# Reading a minibinder interface with a DJ-1/PfpI domain

The starting design is a 64-residue minibinder that meets its target with two strands and two helices. The target is a DJ-1/PfpI domain-containing protein from a Mesorhizobium species, and the sequence shown may be just one domain of it. All structures here are predictions, and effects on binding are computed from them rather than measured.

Target sequence: MNASANIRAMKSCATPEISAIADMPFDLVVLVLPGFSHLALHAYIEPFRIANTISRLPLFRWRIAGLDARPVEGANALSIAVDATIDELGCKSDDRKPDQLAILAGEPVERQLTPQLNGFLRTIARRGVSISAVGTATWLLAQTGLLAGTRCTIH

Starting binder: DKYNELKEIFIVNGKALIIKVKGATEEEQAKIRVMLRELSRKTKDPEEIKEELSEYIKELLGLN

Structure prediction before any mutation:
Amino acid sequence: MNASANIRAMKSCATPEISAIADMPFDLVVLVLPGFSHLALHAYIEPFRIANTISRLPLFRWRIAGLDARPVEGANALSIAVDATIDELGCKSDDRKPDQLAILAGEPVERQLTPQLNGFLRTIARRGVSISAVGTATWLLAQTGLLAGTRCTIH
Amino acid sequence: DKYNELKEIFIVNGKALIIKVKGATEEEQAKIRVMLRELSRKTKDPEEIKEELSEYIKELLGLN
């Protein structure tokens, strides 16, 4: 067995020790695509960190995901390391599913919905993982076909 | 101003909740995002989430 590859896959599919310790934190994965906004990323995550702080409970935890293991360059040319890849997140494990995948896209968003990404999003949705998209990623999610035939609008 | 608008799509249990809230400050948007996740932890029924989140938003923004 290749120890390095298996260690990466194990770390990326779930964090069982964290789940057991935290008991019931809402498990967020934030998928960042090339050209993402660092400001949008911080604006998305900070409310969950603050909620943990105010409540003094581990209500939320989060990880950063990318299309591959390389750091992802944002719109400001600064990169962020990832904790997981979509290949690792697509790995079947009933003990390692996040509660939600959030998507932060870059520009141009039209080029970012590859067949690989589209297939991943459809797969993760079928496994019961909630998917969230903000900003330009809402366009990306709309193109996946996941919105077809069922909609509930608030405001 | 586009910074005072929350736009999010949230897919749960095979249905998409489309959330568009204009006039929400960044702090109000943050509270809505947290509440959405708390509701989604309690129930996977998209209609129940929609109803509860809508009431929360109305109270938060002072709408009647």

Both binder strands pair with target strands through backbone hydrogen bonds. In the first, binder Ile9 and Ile11 bond to target Ala133 and Ile131 and pack against target Leu141 and Leu147. In the second, binder Ala16, Ile18 and Lys20 run along target Cys152 and Ile154. The first helix covers an aromatic patch formed by target Phe26, Tyr44, Phe48 and Phe60, while the second leans on target Ile154.

Every mutation is in the binder. Each mutant is built on and compared with the current lead, the best design so far, and its mutations carry forward only if it takes over that role.

## Leucine in place of Lys20

Lys20, on the second strand, shares a backbone hydrogen bond with target Ile154. The leucine mutant scores below the starting design and cannot be placed reliably on the target. Leucine could make the same backbone bond, so that contact does not explain the loss.

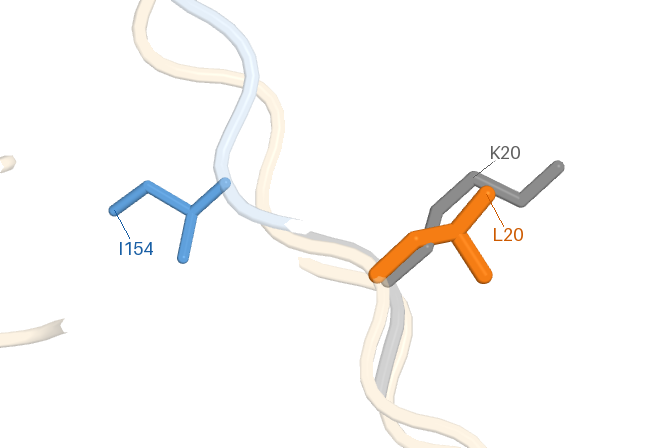
Leucine (orange) in place of Lys20 (gray), overlaid on the starting pose beside target Ile154 (blue). These views use one predicted model apiece and draw its polar contacts as dashes; the text follows the consensus of the predictions, so the two can differ.

## Arginine in place of Lys20

Arginine puts a larger, still positive side chain at the same position opposite target Ile154. The score is essentially unchanged, and lysine stays. The backbone bond persists, while binder Arg41 switches its hydrogen bond from the backbone of target Leu59 to that of Pro25. Position 20 may prefer a charged or polar side chain to a hydrophobic one.

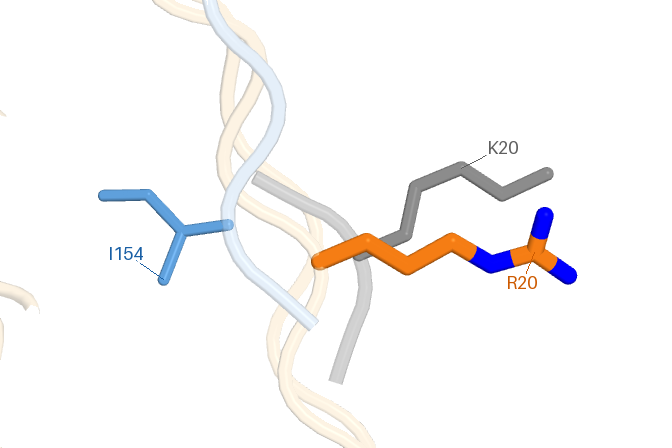
Arginine in place of Lys20, with target Ile154.

## Tyrosine in place of Ile18, isoleucine in place of Val34

Ile18 rests against target Arg151 and pairs with the backbone of Cys152 and Ile154. Val34, on the first helix, touches target Pro47, Phe48, Ala51 and Phe60. Enlarging both gives a mutant that scores about level with the current lead and is not kept.

Tyr18 reaches target Leu147 but loses the bond to Ile154, and Ile34 loses target Ala51. Gains and losses may cancel.

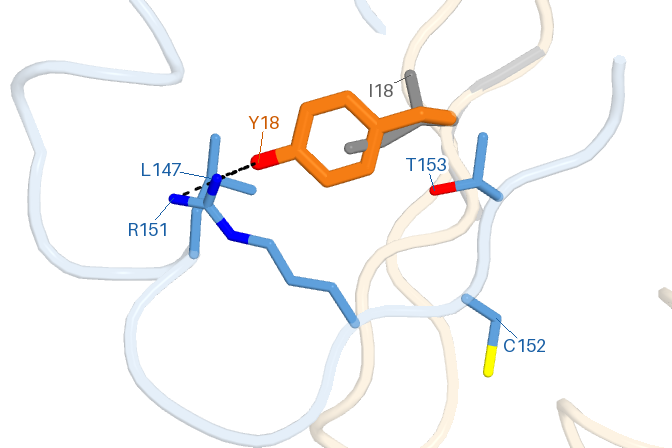
Tyrosine in place of Ile18, with target Leu147, Arg151, Cys152 and Thr153.

## Serine in place of Val34, lysine in place of Arg37

Val34 and Arg37 both lie against target Phe48 and Phe60. Arg37 also touches target Phe26 and hydrogen-bonds to Tyr44, Gln100 and Ser132. The pair of mutations is computed to be unfavorable, with no dependable binding arrangement. Serine may be too polar for this patch, and lysine offers fewer hydrogen bonds than arginine, but their effects cannot be separated.

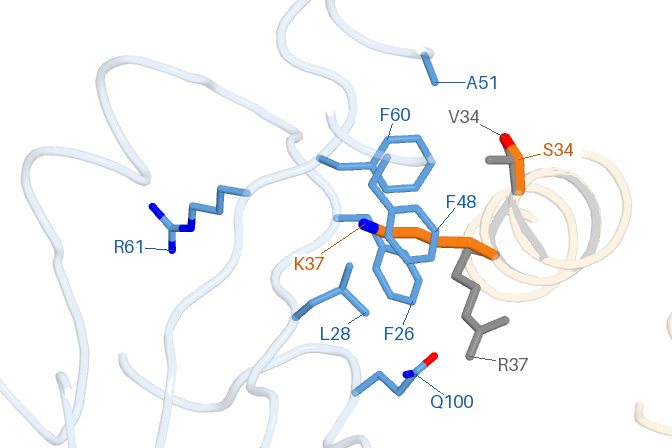
Serine in place of Val34 and lysine in place of Arg37, overlaid near target Phe26, Phe48, Phe60 and Gln100.

## Glutamine in place of Glu38

Glu38, on the first helix, only grazes target Leu59 and Phe60, and glutamine keeps its shape without the charge. This mutant scores above the starting design and becomes the current lead.

Gln38 makes equally faint contact, but binder Arg41 gains a salt bridge to target Asp99 and moves its hydrogen bond from target Leu59 to Pro25. Binder Glu8 also packs against target Ser132. Removing a nearby negative charge may free Arg41 to engage the target's aspartate.

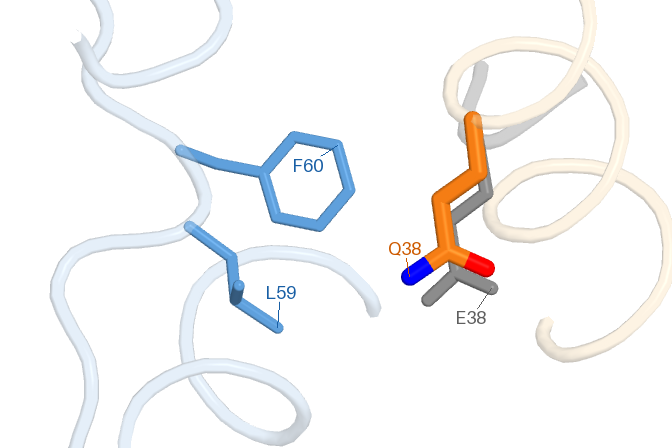
Glutamine in place of Glu38, with target Leu59 and Phe60.

## Phenylalanine in place of Glu8

Glu8, on the first strand, hydrogen-bonds to target Tyr44 and Ser132 and packs against Ser132 and Val134. By the score, phenylalanine is far inferior, and the binder's placement becomes uncertain. A bulky ring that cannot replace those hydrogen bonds probably suits this polar spot poorly.

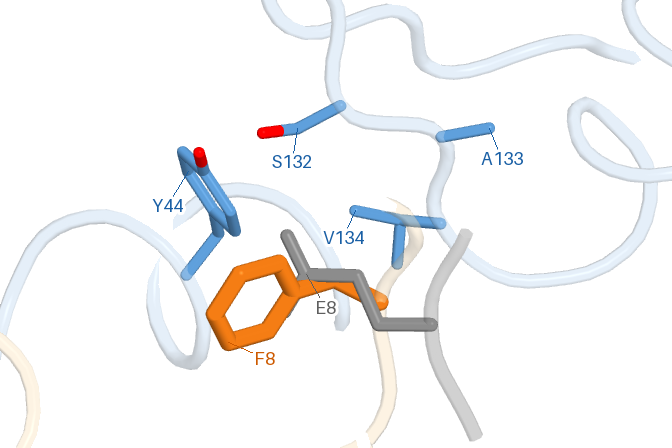
Phenylalanine in place of Glu8, with target Tyr44, Ser132, Ala133 and Val134.

## Glutamate in place of Lys31, proline in place of Arg37

Both positions are on the first helix. Lys31 has no lasting target contact, whereas Arg37 covers target Phe26, Phe48 and Phe60 and bonds to Tyr44, Gln100 and Ser132. The combination is computed to be favorable, and both mutations enter the current lead.

Pro37 sits against target Phe26 and Phe48, and Glu31 finds no steady partner. Binder Arg33 gains target Phe48, and binder Gln38 settles against target Phe60, although Glu8 and Ile11 on the binder's first strand lose some contact. Proline usually strains a helix, but a compact nonpolar ring may suit these aromatics. The charge reversal at position 31 could also contribute.

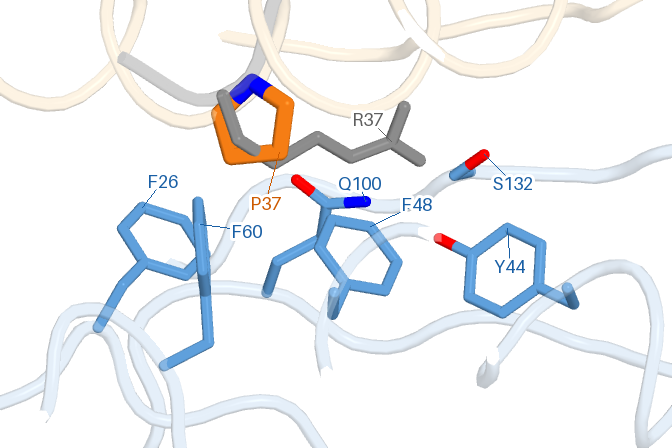
Proline in place of Arg37, with target Phe26, Tyr44, Phe48, Phe60, Gln100 and Ser132.

## Phenylalanine in place of Glu8, with Pro37 present

Glu8 no longer bonds to target Tyr44, but it still bonds to Ser132 and touches Val134. Phenylalanine again scores far below the current lead. The ring keeps the Val134 contact without the Ser132 bond, and binder Lys20 loses its backbone pairing with target Ile154. The repeated result suggests that this site favors a slimmer, polar side chain.

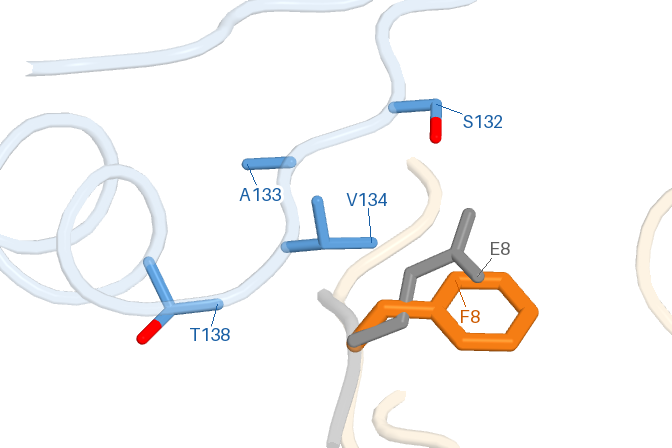
Phenylalanine in place of Glu8, with target Ser132, Ala133, Val134 and Thr138.

## Tyrosine in place of Arg33

Arg33 extends from the first helix across target Tyr44 and Phe48. Tyrosine here is computed to be strongly unfavorable, and no trustworthy pose emerges. In this version of the helix, a rigid ring may fit less easily than flexible arginine, or the lost charge may matter.

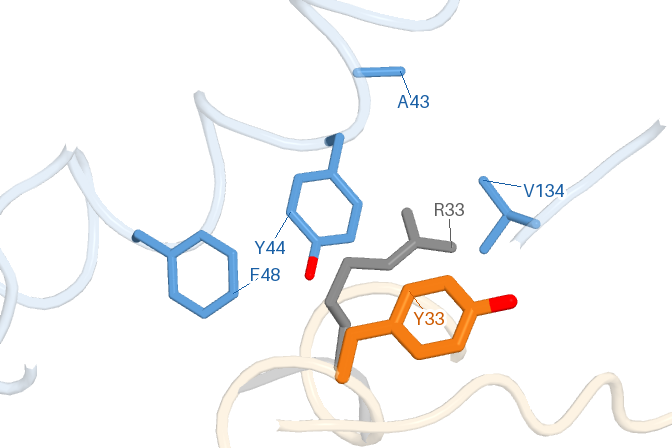
Tyrosine in place of Arg33, overlaid near target Ala43, Tyr44, Phe48 and Val134.

## Valine in place of Ile11, tyrosine in place of Arg33

Ile11 pairs with the backbone of target Ile131 and nestles among Leu141, Leu146 and Leu147, while Arg33 lies on target Tyr44 and Phe48. The double mutant scores far below the current lead and has no reliable placement. Because tyrosine alone already causes a large drop, this says little about valine.

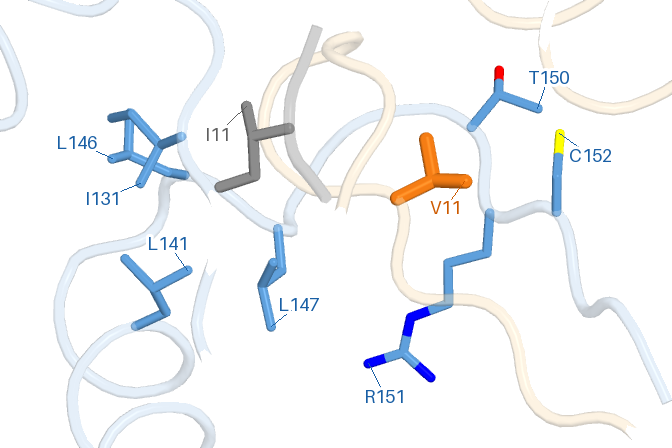
Valine in place of Ile11, overlaid near target Ile131, Leu141, Leu146 and Leu147.

## Valine in place of Phe10, serine in place of Ala30

On the first strand, Phe10 spans target Gln100, Ser130 and Ser132. On the first helix, Ala30 touches target Pro47. This mutant is inferior by the score.

Val10 reaches only target Ser132, while Ser30 keeps target Pro47. Binder Val34 and Pro37 gain target Ala51 and Phe60, respectively. Losing the ring's broad coverage is a plausible cause, though serine may share the blame.

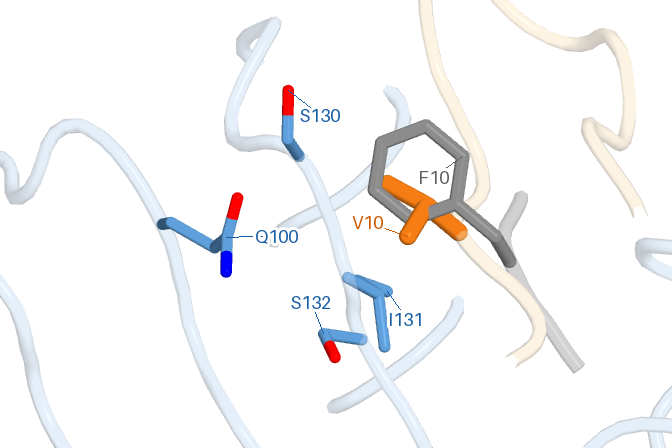
Valine in place of Phe10, with target Gln100, Ser130, Ile131 and Ser132.

## Asparagine in place of Pro37, leucine in place of Arg41

Pro37 contacts target Phe26 and Phe48. A turn further along, Arg41 touches target Phe26, bonds to the backbone of Met24 and Pro25, and forms the salt bridge with Asp99. Replacing both is computed to be highly unfavorable and leaves the pose unresolved. Leucine cannot make arginine's polar contacts, and asparagine brings an amide to the aromatic patch, so either could be responsible.

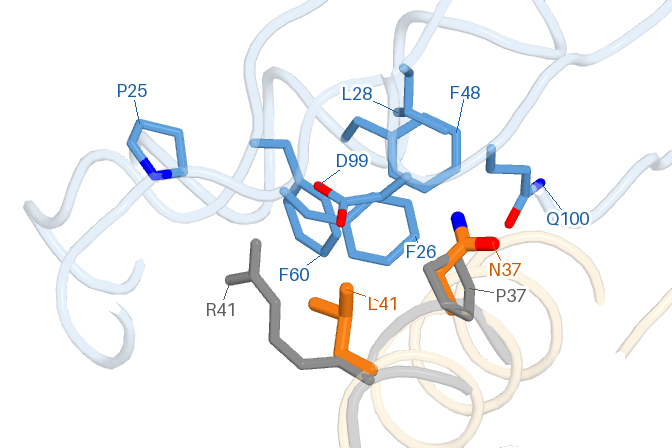
Asparagine in place of Pro37 and leucine in place of Arg41, overlaid near target Pro25, Phe26, Phe48 and Asp99.

## Lysine in place of Ala30

Ala30 presents only a methyl group to target Pro47. The lysine mutant scores far below the current lead, without a convincing docked structure. There is probably too little room here for a long, charged side chain.

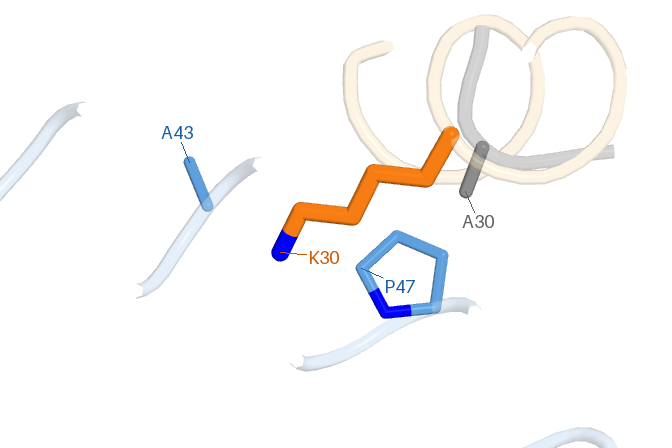
Lysine in place of Ala30, overlaid near target Ala43 and Pro47.

## Methionine in place of Ile19

Ile19, on the second strand, merely brushes target Ile154. Methionine proves far inferior by the score, and the complex is not confidently modelled. Target contacts do not explain this. Isoleucine's branched side chain favors strands and may support the binder's own fold.

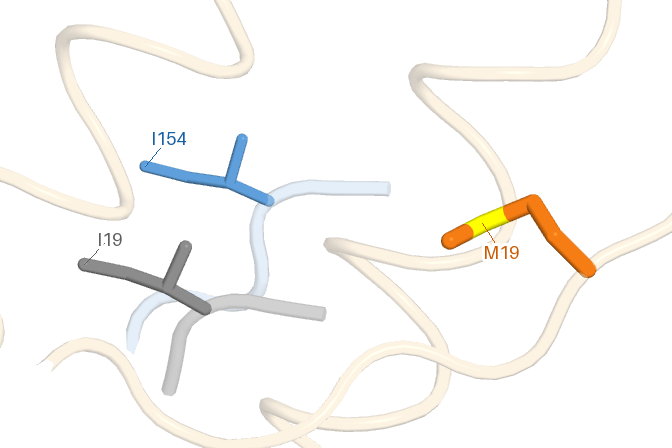
Methionine in place of Ile19, overlaid near target Ile154.

## Isoleucine in place of Lys7

Lys7, on the first strand, has only glancing contact with target Ala133, Val134 and Gly135. The isoleucine mutant is superior by the score and becomes the current lead. Ile7 touches those residues just as lightly, while binder Gln38 gains target Met10. Local contacts offer no clear explanation, though isoleucine may steady the strand.

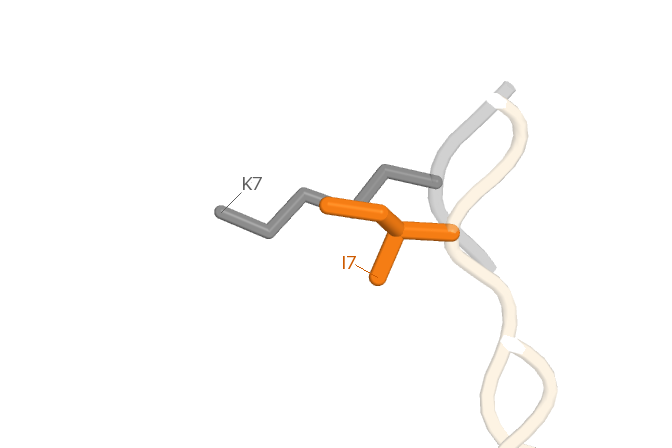
Isoleucine in place of Lys7, with no target residue near enough to be drawn.

## Tyrosine in place of Arg33, leucine in place of Gln38

Arg33 lies against target Tyr44 and Phe48, and Gln38 against target Met10 and Phe60. The double mutant scores above the current lead, so both mutations are carried forward.

Tyr33 contacts target Tyr44 and Val134, Leu38 contacts target Ile21 and Phe60, and binder Lys42 reaches target Glu17. The tyrosine that is so costly earlier now has both Leu38 and Ile7 with it. Leucine's hydrophobic packing may seat the helix in a way that accommodates the ring, but no mutant isolates that effect.

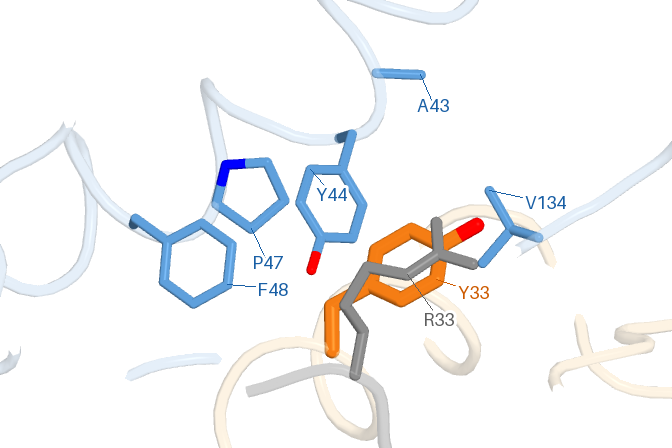
Tyrosine in place of Arg33, with target Tyr44, Pro47, Phe48 and Val134.

## Glutamate in place of Pro37, aspartate in place of Glu47

Pro37 rests on target Phe26 and Phe48, while Glu47, on the second helix, skims target Cys152. Together the mutations are computed to be strongly unfavorable, and the binder adopts a different pose. Glu37 touches target Phe26 and Phe60, and Asp47 has no stable contact. A negative charge among aromatic rings is a likely cost, although it is not tested alone.

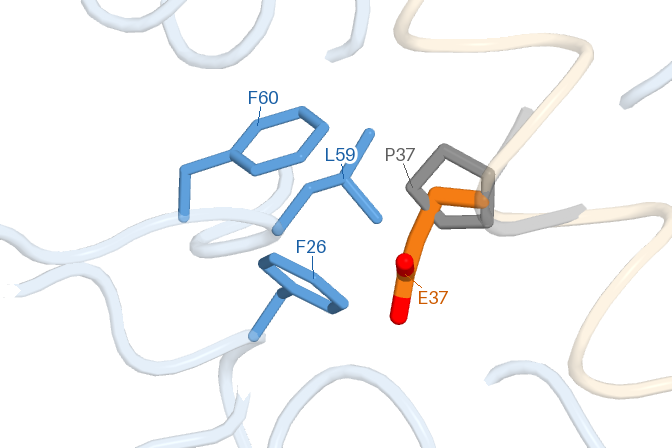
Glutamate in place of Pro37, with the earlier binder overlaid, near target Phe26, Leu59 and Phe60.

## Valine in place of Ala16, asparagine in place of Glu31

Ala16, on the second strand, touches target Leu147 and pairs with the backbone of Thr150 and Cys152. Glu31 lightly contacts target Ala5, Asn6 and Ala9. The mutant scores far below the current lead.

The pose shifts, leaving Val16 just grazing target Ser130 and Asn31 without a steady partner. Binder Leu38 and Lys42 lose target Ile21 and Glu17. Valine's extra bulk may disrupt the strand pairing, but a role for asparagine cannot be excluded.

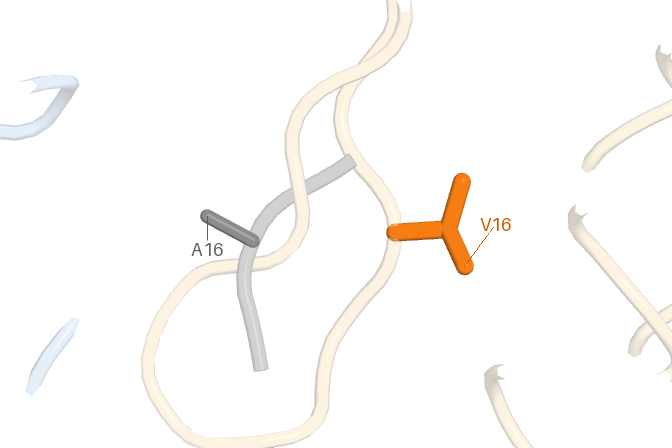
Valine in place of Ala16, with the earlier binder overlaid and no target residue near enough to be drawn.

## The resulting design and what the target wants

The best design overall comes from the mutant with tyrosine in place of Arg33 and leucine in place of Gln38, and it inherits Ile7, Glu31 and Pro37. It scores far above the start, and its interface is predicted with confidence.

Final binder: DKYNELIEIFIVNGKALIIKVKGATEEEQAEIYVMLPLLSRKTKDPEEIKEELSEYIKELLGLN

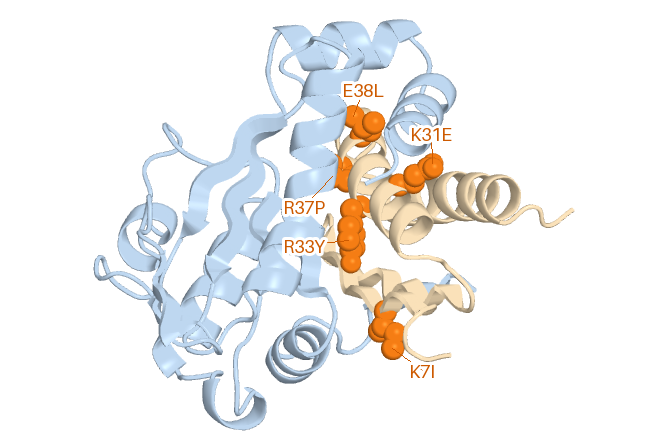
The whole final complex, with the target pale blue, the binder pale orange and side chains that differ from the start as orange spheres.

The predictions favor a binder that pairs its backbone with both target segments, Ile131 to Gly135 and Thr150 to Ile154. Isoleucines at binder positions 9 and 11 cover the target's leucine cluster. Along these strands, the preferred choices are isoleucine at 7 and 19, glutamate over phenylalanine at 8, and lysine or arginine over leucine at 20. Double mutants suggest, less firmly, a broad ring at 10 and a small residue at 16.

On the first helix, the predictions favor a largely nonpolar face toward the target's aromatic patch: small Ala30, compact Val34 and Pro37, and Leu38, with Arg41 at the edge reaching target Asp99. Binder Tyr33 is supported only in the company of Leu38 and Ile7. The changes to avoid are a long, charged residue at 30, a negative charge at 38 and, on the evidence of paired mutations, serine at 34, asparagine or glutamate at 37, and the loss of Arg41.